User: The target is a HIT domain-containing protein.

Target sequence: MCLSERSDSDAFGIRIYSSKNVDAVLQRADIQRGYTLVIWRGRHVNEPFELTDAEYSEYWRDVLKVAKTLAGYYRPLKMNYETLGNSLPHLHTHLVPRYVEDPAPGRPFPLLPQSGSEPKISDDQLQADANALQQAFRELQ

Starting minibinder sequence: SNYDDSDGSFSLGDQRDLLKIYKDALEKRGLASPEELALIQSLIDKLARMMAGEDEADPEFAAATARVMNRMFQ

Predicted complex (target, then binder):
């Protein structure tokens, strides 16, 4: 994987959307095209039930805004929404576009790269996707 | 809205805070070697220096941070 054009603050992925409550980061770990993490911002929160009613509404509104934008761009068969946190106990939701070409399209998506697997998209394609998605979010405002 | 609209950069402060949460979880669970914890701590410390204007990113830091950040979301 070539990393020649990364910014200093872009060590993790490409942020495509931000609000007061979330960052949405298009992933560089090329597990699935369009895989995006929506990460809660502000105070530390582990479980979704720790959110106030207002925070809960805002979090899921943002998650769905990101998911809808991803779906419009990638045109998957379905979006998957996985709110886990076994490794990192901080609220986040994995947004995974699912495609007919997936190896097991009727089963949950494994969020682990296979040993020895190659990246599914180039760095150039990843940056192009990020640019298009960032523009799509700007047009929604 | 006056929300942060930076050009696709994930903030240094957020990265530092997430790494702290992850390191704490690994320590409490006994799931990391001393070498792994030391690596994560070095990334946390470098992020703090970068936020203070006392250090700069480099390719080794970027690669190490990406590896740890990806691992903690799996």
């Amino acid at each position: 994987m070539c990393l020649s054009e990364r910014s200093d603050s872009d060590a993790f992925g490409i942020r495509i959307y931000s609000s007061k409550n979330v960052d949405a980061v298009l992933q560089r770990a090329d597990i699935q095209r369009g895989y995006t993490l929506v990460i809660w911002r502000g105070r530390h929160v582990n479980e979704p039930f720790e959110l106030t009613d207002a925070e809960y509404s805002e979090y899921w509104r943002d998650v769905l805004k990101v998911a809808k934008t991803l779906a419009g761009y990638y045109r998957p068969l379905k979006m998957n929404y996985e709110t886990l946190g076994n490794s990192l106990p901080h609220l986040h939701t994995h947004l995974v576009p699912r495609y007919v070409e997936d190896p097991a399209p009727g089963r949950p998506f494994p969020l682990l790269p296979q040993s020895g697997s190659e990246p599914k998209i180039s760095d150039d394609q990843l940056q192009a996707d990020a640019n298009a998605l960032q523009q799509a979010f700007r047009e929604l405002q | 809205s006056n929300y942060d609209d930076s050009d696709g950069s994930f903030s240094l402060g957020d990265q530092r805070d997430l790494l702290k949460i992850y390191k704490d979880a690994l320590e409490k669970r006994g799931l990391a070697s001393p070498e792994e914890l030391a690596l994560i701590q070095s990334l946390i410390d470098k992020l703090a220096r970068m936020m203070a204007g006392e250090d700069e990113a480099d390719p080794e830091f970027a690669a190490a941070t990406a590896r740890v950040m990806n691992r903690m979301f799996q």

Reply: All structures and effects of sequence changes here are computed predictions, not measurements.

User: Do Leu18→His and Ile21→Tyr give the binder better predicted affinity?

Reply: No, far poorer predicted affinity. In the binder's first helix, Leu18 rests against target His90, and Ile21 against target His44, Leu88, Pro89 and His90. The variant cannot be placed reliably on the target. The new rings may fit this patch badly, but neither substitution can be blamed alone.

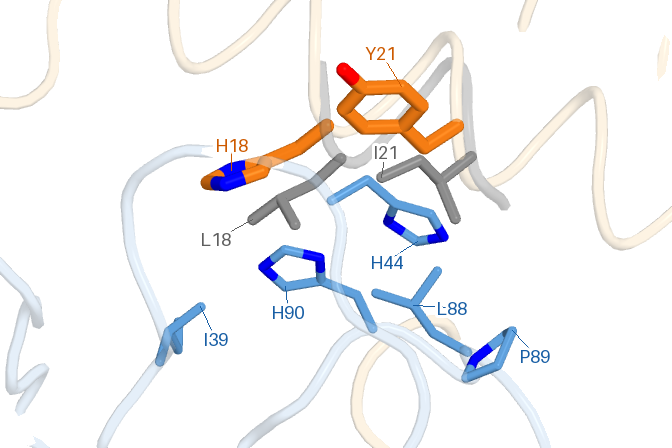
Leu18→His and Ile21→Tyr, with old side chains gray and new ones orange, near target His44, Leu88, Pro89 and His90 in blue. In every panel, a dashed line is a polar contact in that particular model; the text follows the consensus of the predictions, so the two can differ.

User: What would you anticipate for binding with Ala25→Phe and Phe73→Asn?

Reply: A large predicted decline. Binder Ala25 touches target Pro89, while Phe73, in the third helix, nestles among target Phe12, Leu37, Ile39, Leu88 and His92. No dependable arrangement emerges afterward. Crowding at 25 or the loss of a large nonpolar group at 73 could be responsible.

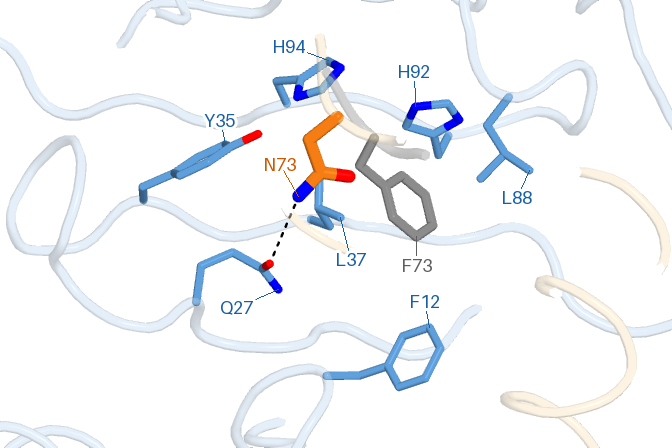
Phe73→Asn among target Phe12, Leu37, Leu88 and His92.

User: Do Ser6→Glu and Asp14→Leu weaken or strengthen the modelled grip?

Reply: They strengthen the modelled grip, and both enter the best design so far. Binder loop position 6 only grazes target Arg15 either way. In the first helix, Asp14 forms a salt bridge with target Arg41 but lies near the negatively charged target Asp23. Leu14 gives up the bridge and rests against Asp23, which binder Phe10 stops touching. Relief of charge repulsion may explain the gain, though neither substitution is tested alone.

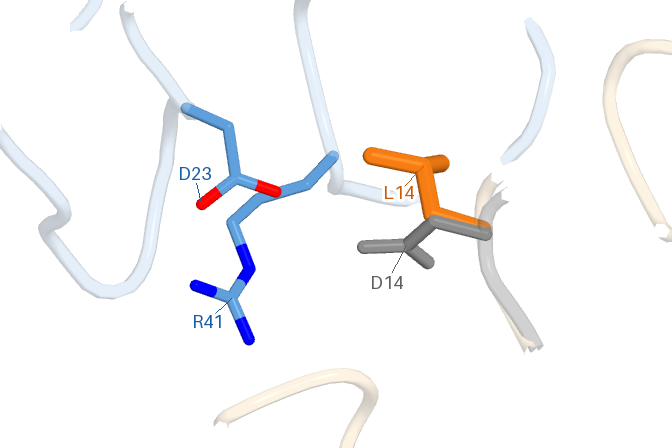
Asp14→Leu beside target Asp23 and Arg41.

User: Does adding Ser9→Phe and Phe73→Tyr to that design improve predicted affinity?

Reply: No, predicted affinity is much poorer. Binder Ser9 brushes target Asp10 and Arg15, whereas Phe9 leans on target Arg6. Tyr73 keeps most of phenylalanine's partners, but both it and binder Phe10 lose target Ile39. The hydroxyl may suit this largely nonpolar pocket poorly, or the loop substitution may be costly.

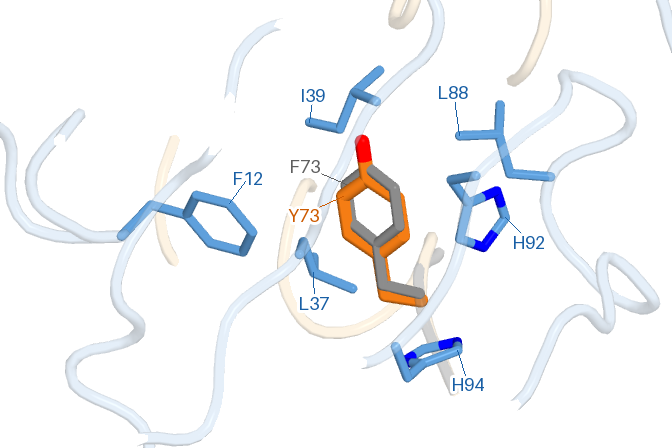
Phe73→Tyr among target Phe12, Leu37, Ile39, Leu88 and His92.

User: What should happen to binding with Leu14→Val and Phe73→Leu?

Reply: A decline is expected. The shorter Val14 scarcely reaches target Asp23, and Leu73 retains only target Leu37 from the pocket. Both smaller side chains seem to leave space unfilled, and new contacts elsewhere, including binder Thr65 against target Ala11, do not compensate.

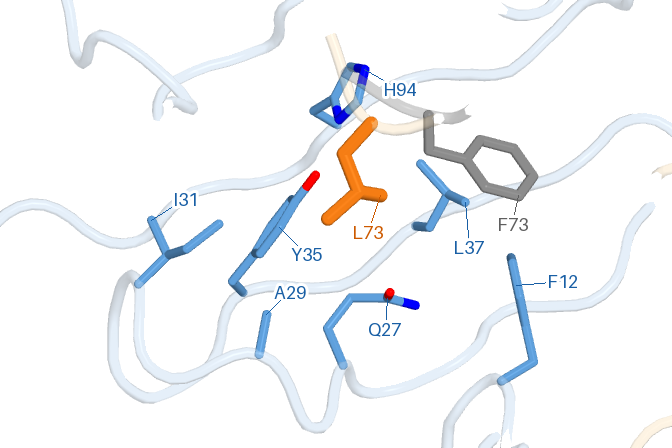
Phe73→Leu near target Phe12, Tyr35 and Leu37.

User: Does Phe73→Thr alone loosen or tighten the predicted hold?

Reply: It loosens the predicted hold. Thr73 keeps target Leu37 but loses target Phe12, Ile39, Leu88 and His92, although binder Gln74 picks up target Ile31. This round isolates position 73 and suggests that a small, polar side chain cannot span the pocket as the phenyl ring does.

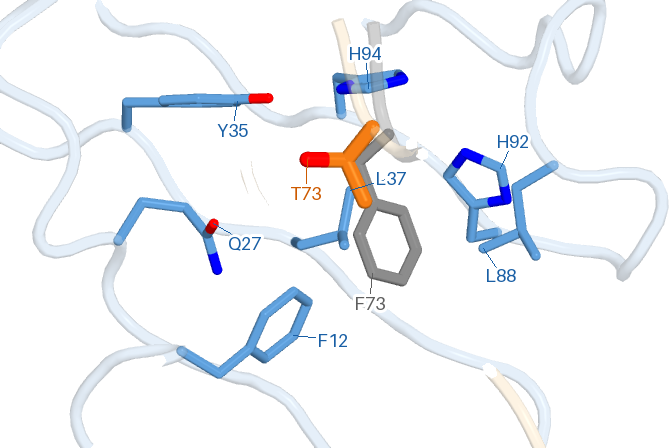
Phe73→Thr among target Phe12, Leu37, Leu88 and His92.

User: Does Leu12→Met give better computed affinity than the best design so far has?

Reply: No, about equal computed affinity, so Leu12 stays. The binder shifts on the target, but neither side chain at this first-helix position makes a lasting contact with it, which may be why the exchange matters little.

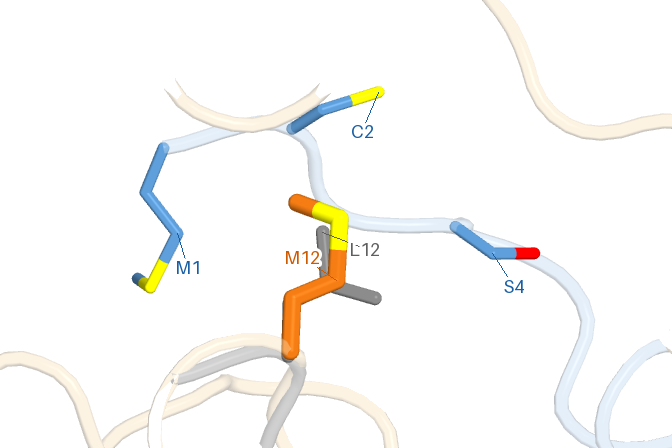
Leu12→Met with target Met1, Cys2 and Ser4.

User: What outcome would you expect from Glu6→Asp and Phe73→Arg?

Reply: A decline in predicted binding. Asp6 loses the faint touch on target Arg15. Arg73 trades phenylalanine's partners for a hydrogen bond to target Gln27 and contacts with target Ile31 and Tyr35. The binder moves, and its Met72 loses a backbone hydrogen bond with target Leu88. Vacating the pocket is a plausible cause, though Asp6 may contribute.

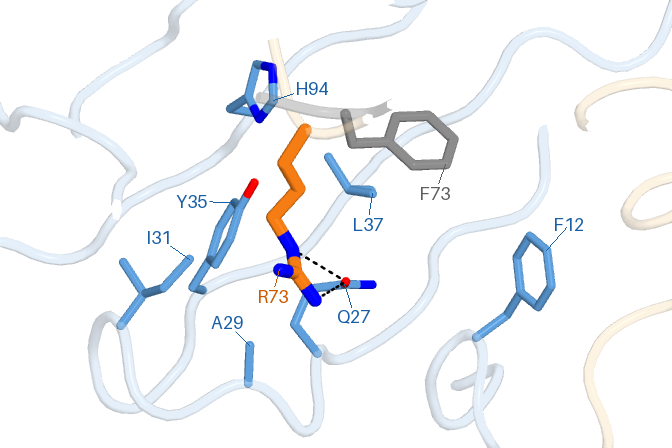
Phe73→Arg near target Gln27, Ile31 and Tyr35.

User: Does Ala66→Ser weaken or strengthen the modelled grip?

Reply: Neither, the modelled grip is essentially unchanged, and Ala66 remains. Both residues sit against target Ala11 from the third helix, and serine adds a hydrogen bond to its backbone. That bond may only repay the cost of taking the hydroxyl out of water.

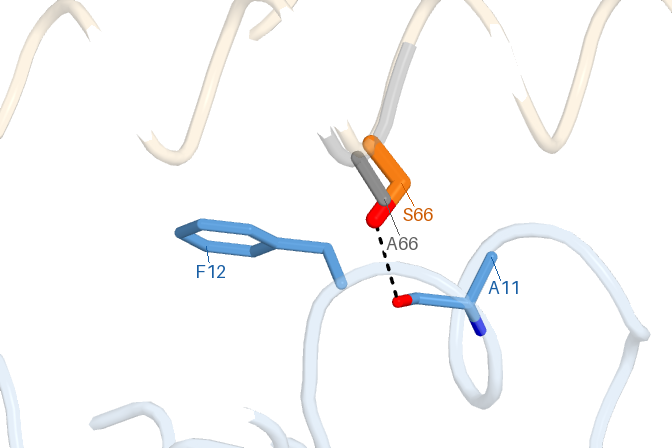
Ala66→Ser beside target Ala11 and Phe12.

User: Is predicted affinity better with Phe10→Trp?

Reply: No, it is predicted to be about equal, so tryptophan is not kept. In the binder's loop, Phe10 lies on target Val25 and Ile39, while Trp10 lies against target Arg15, Asp23 and Arg41. The larger ring appears to exchange one set of contacts for another of similar worth.

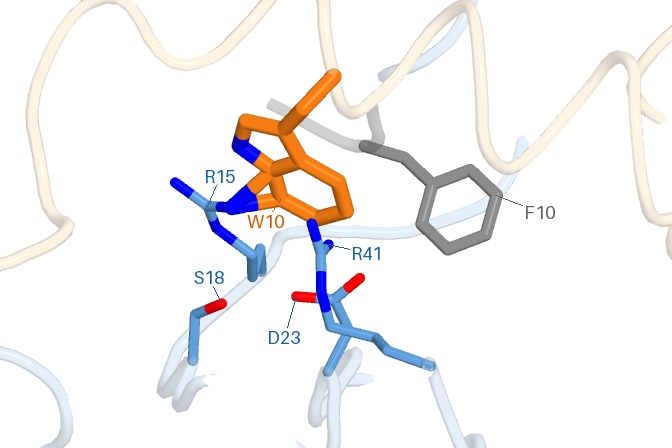
Phe10→Trp near target Arg15, Asp23 and Arg41, with the old binder overlaid on the new pose.

User: What would you anticipate from Phe10→Ile?

Reply: An improvement in predicted binding, so Ile10 joins Glu6 and Leu14 in the best design so far. It touches target Asp23 instead of Val25 and Ile39. The binder resettles, bringing its Arg67 against target Asp10 and letting its Asn70 hydrogen-bond to the backbone of target Ala11. The compact, branched side chain may help indirectly, by allowing the third helix to seat better.

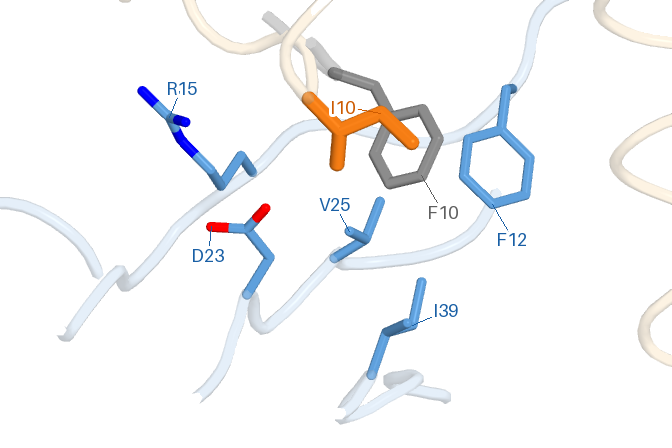
Phe10→Ile near target Asp23, Val25 and Ile39.

User: On that design, does Leu18→Asn weaken or strengthen the predicted grip?

Reply: It greatly weakens the predicted grip. Leu18 now covers target Ile39 and His90, whereas Asn18 meets only target Leu88. The binder shifts, and the contacts just gained by its Ile10, Arg67 and Asn70 disappear. Leucine probably acts as a nonpolar anchor that a polar amide cannot replace.

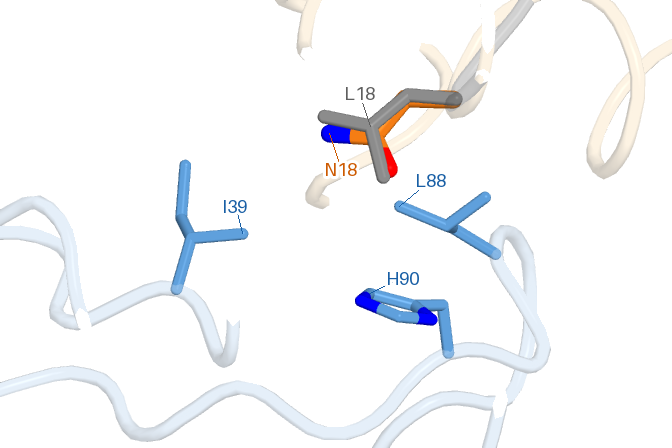
Leu18→Asn near target Ile39, Leu88 and His90.

User: Does Ser9→Thr bring better modelled affinity?

Reply: No, modelled affinity is about the same, and Ser9 stays. Serine skims target Arg15, while threonine hydrogen-bonds to the backbone of target Gly13. As at binder position 66, an added hydrogen bond brings no clear benefit.

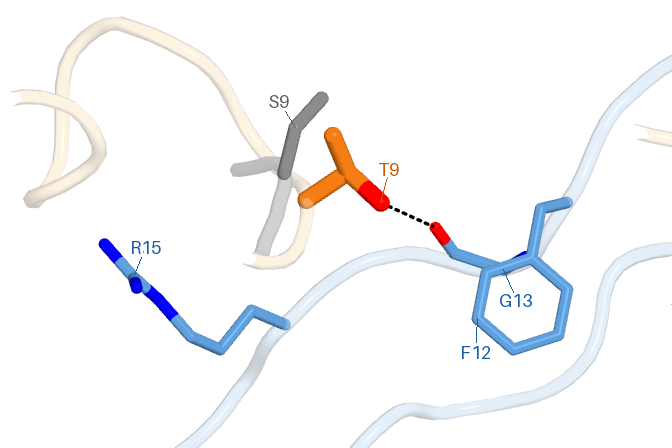
Ser9→Thr beside target Phe12, Gly13 and Arg15.

User: How would you expect binding to respond to Pro34→Glu and Met69→Phe?

Reply: With a predicted decline. Position 34, in the second helix, has no stable target contact either way, and both Met69 and Phe69 press on target Phe12. The binder shifts, its Arg67 leaving target Asp10 and its Tyr3 meeting target Arg41. A rigid ring may fit less well than flexible methionine, but the contacts do not settle which substitution matters.

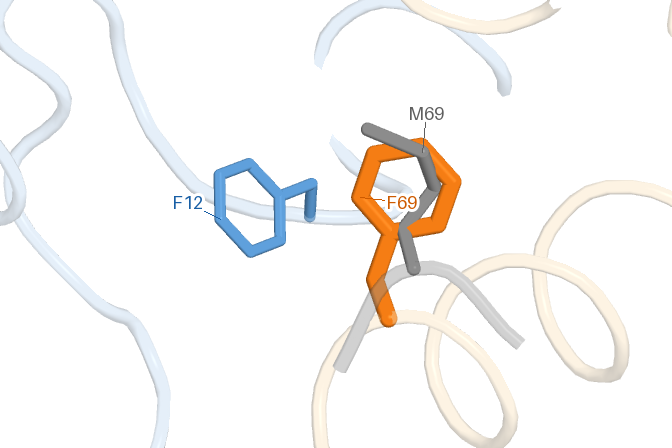
Met69→Phe beside target Phe12.

User: Do Leu14→Ile and Met69→Glu tighten or loosen the computed hold?

Reply: They loosen the computed hold sharply. Position 14 moves from target Asp23 to target Arg41. Glu69 still touches target Phe12 and hydrogen-bonds to its backbone, but the binder shifts, and its Ala66, Arg67 and Asn70 lose contacts along the target's Asp10 to Phe12 loop. A charge beside that aromatic ring may be unfavorable, though Ile14 could share responsibility.

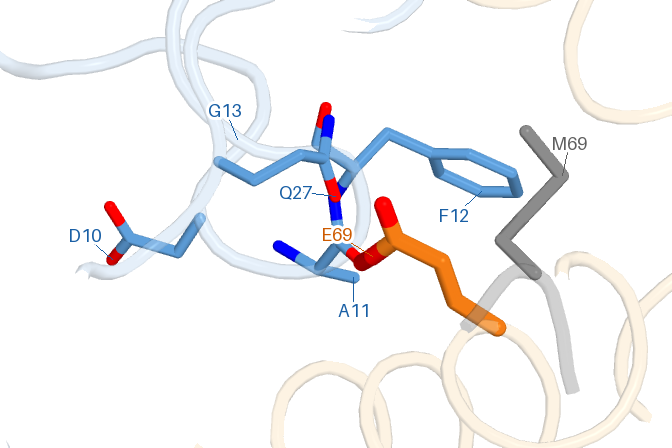
Met69→Glu near target Asp10, Ala11 and Phe12.

User: Does Met72→Trp improve predicted affinity?

Reply: No, predicted affinity is far poorer. Met72 rests on target Leu88, and their backbones share a hydrogen bond. Trp72 still touches Leu88 but loses the bond, and binder Ala66, Arg67 and Asn70 lose contacts too. The bulky indole probably pushes the third helix out of position.

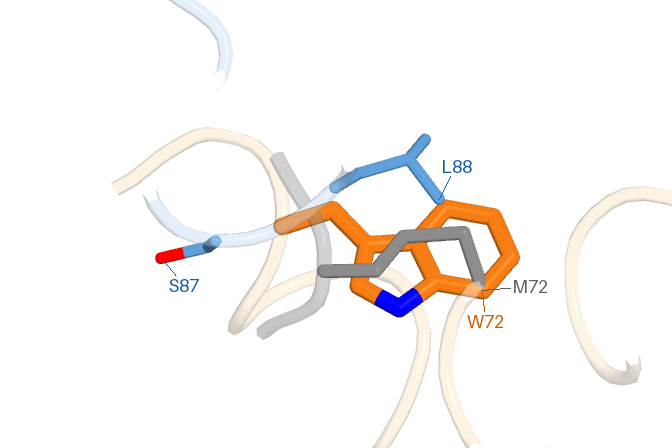
Met72→Trp beside target Ser87 and Leu88.

User: What would you anticipate with Asn70→Glu and Gln74→Tyr?

Reply: A decline in modelled binding. Glu70 loses asparagine's hydrogen bond to the backbone of target Ala11 and only grazes target Phe12. Gln74 hardly reaches target Ser87 and Pro113, while Tyr74 lies against target Leu111, Leu112 and Pro113. The binder shifts, and its Arg67 leaves target Asp10. These losses may outweigh the added packing, but the two substitutions cannot be separated.

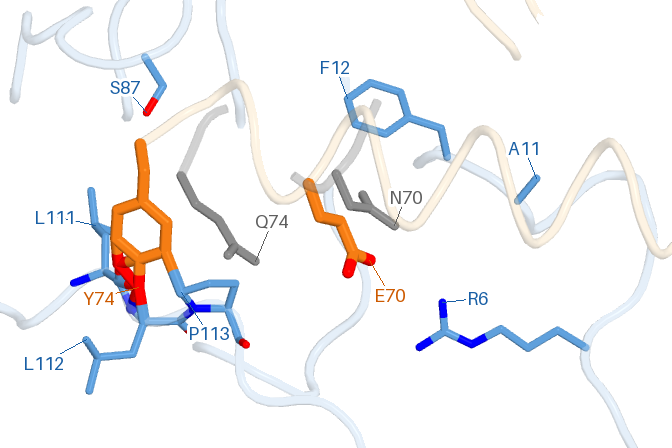
Asn70→Glu and Gln74→Tyr with target Ala11, Phe12, Leu111, Leu112 and Pro113.

User: Do Ile21→Glu and Ala52→Glu weaken or strengthen the predicted grip?

Reply: They weaken the predicted grip severely. Glu21 hydrogen-bonds to target His44 and His90 but gives up isoleucine's contacts with target Leu88 and Pro89, and the binder shifts. Position 52 has no lasting target contact before or after. Lost nonpolar packing at 21 is the likelier cause, although this round does not isolate it.

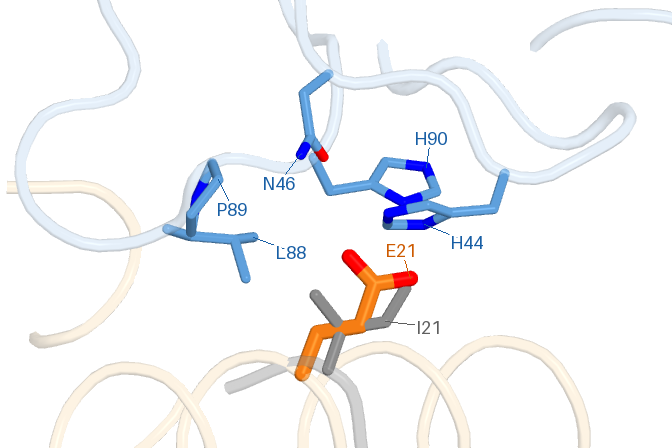
Ile21→Glu among target His44, Leu88, Pro89 and His90.

User: Which design is best overall?

Reply: The one carrying Ser6→Glu, Phe10→Ile and Asp14→Leu. It is predicted to bind far better than the starting design, with a confidently modelled interface.

Its sequence: SNYDDEDGSISLGLQRDLLKIYKDALEKRGLASPEELALIQSLIDKLARMMAGEDEADPEFAAATARVMNRMFQ

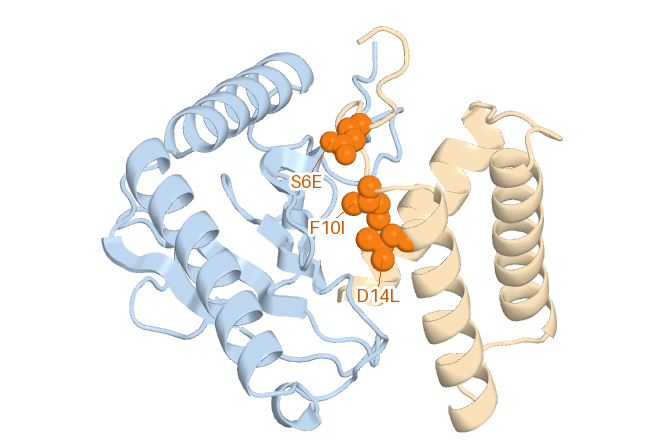
The whole final complex, with the target pale blue, the binder pale orange and the substituted Glu6, Ile10 and Leu14 side chains as orange spheres.

User: What does this target want from a binder?

Reply: The predictions favor close nonpolar packing from two helices. In the first, they favor aliphatic Leu18 and Ile21 against target Ile39, His44 and the Leu88 to His90 loop. In the third, they favor Phe73 in the pocket of target Phe12, Leu37, Ile39, Leu88 and His92, with flexible Met69 on target Phe12 and Met72 on target Leu88. Single substitutions support binder positions 18, 72 and 73, while the evidence for 21 and 69 comes only from pairs.

Beside target Asp23, the predictions favor uncharged, medium-sized side chains, namely Ile10 and probably Leu14. They also tend to favor an arrangement that keeps the hydrogen bonds from binder Asn70 and Met72 to the target's backbone.

They argue against polar replacements at the nonpolar anchors, a smaller side chain at 73, tryptophan's bulk at 72 and probably a negative charge at 14. Extra hydrogen bonds from binder positions 9 and 66 are tolerated but bring no predicted gain.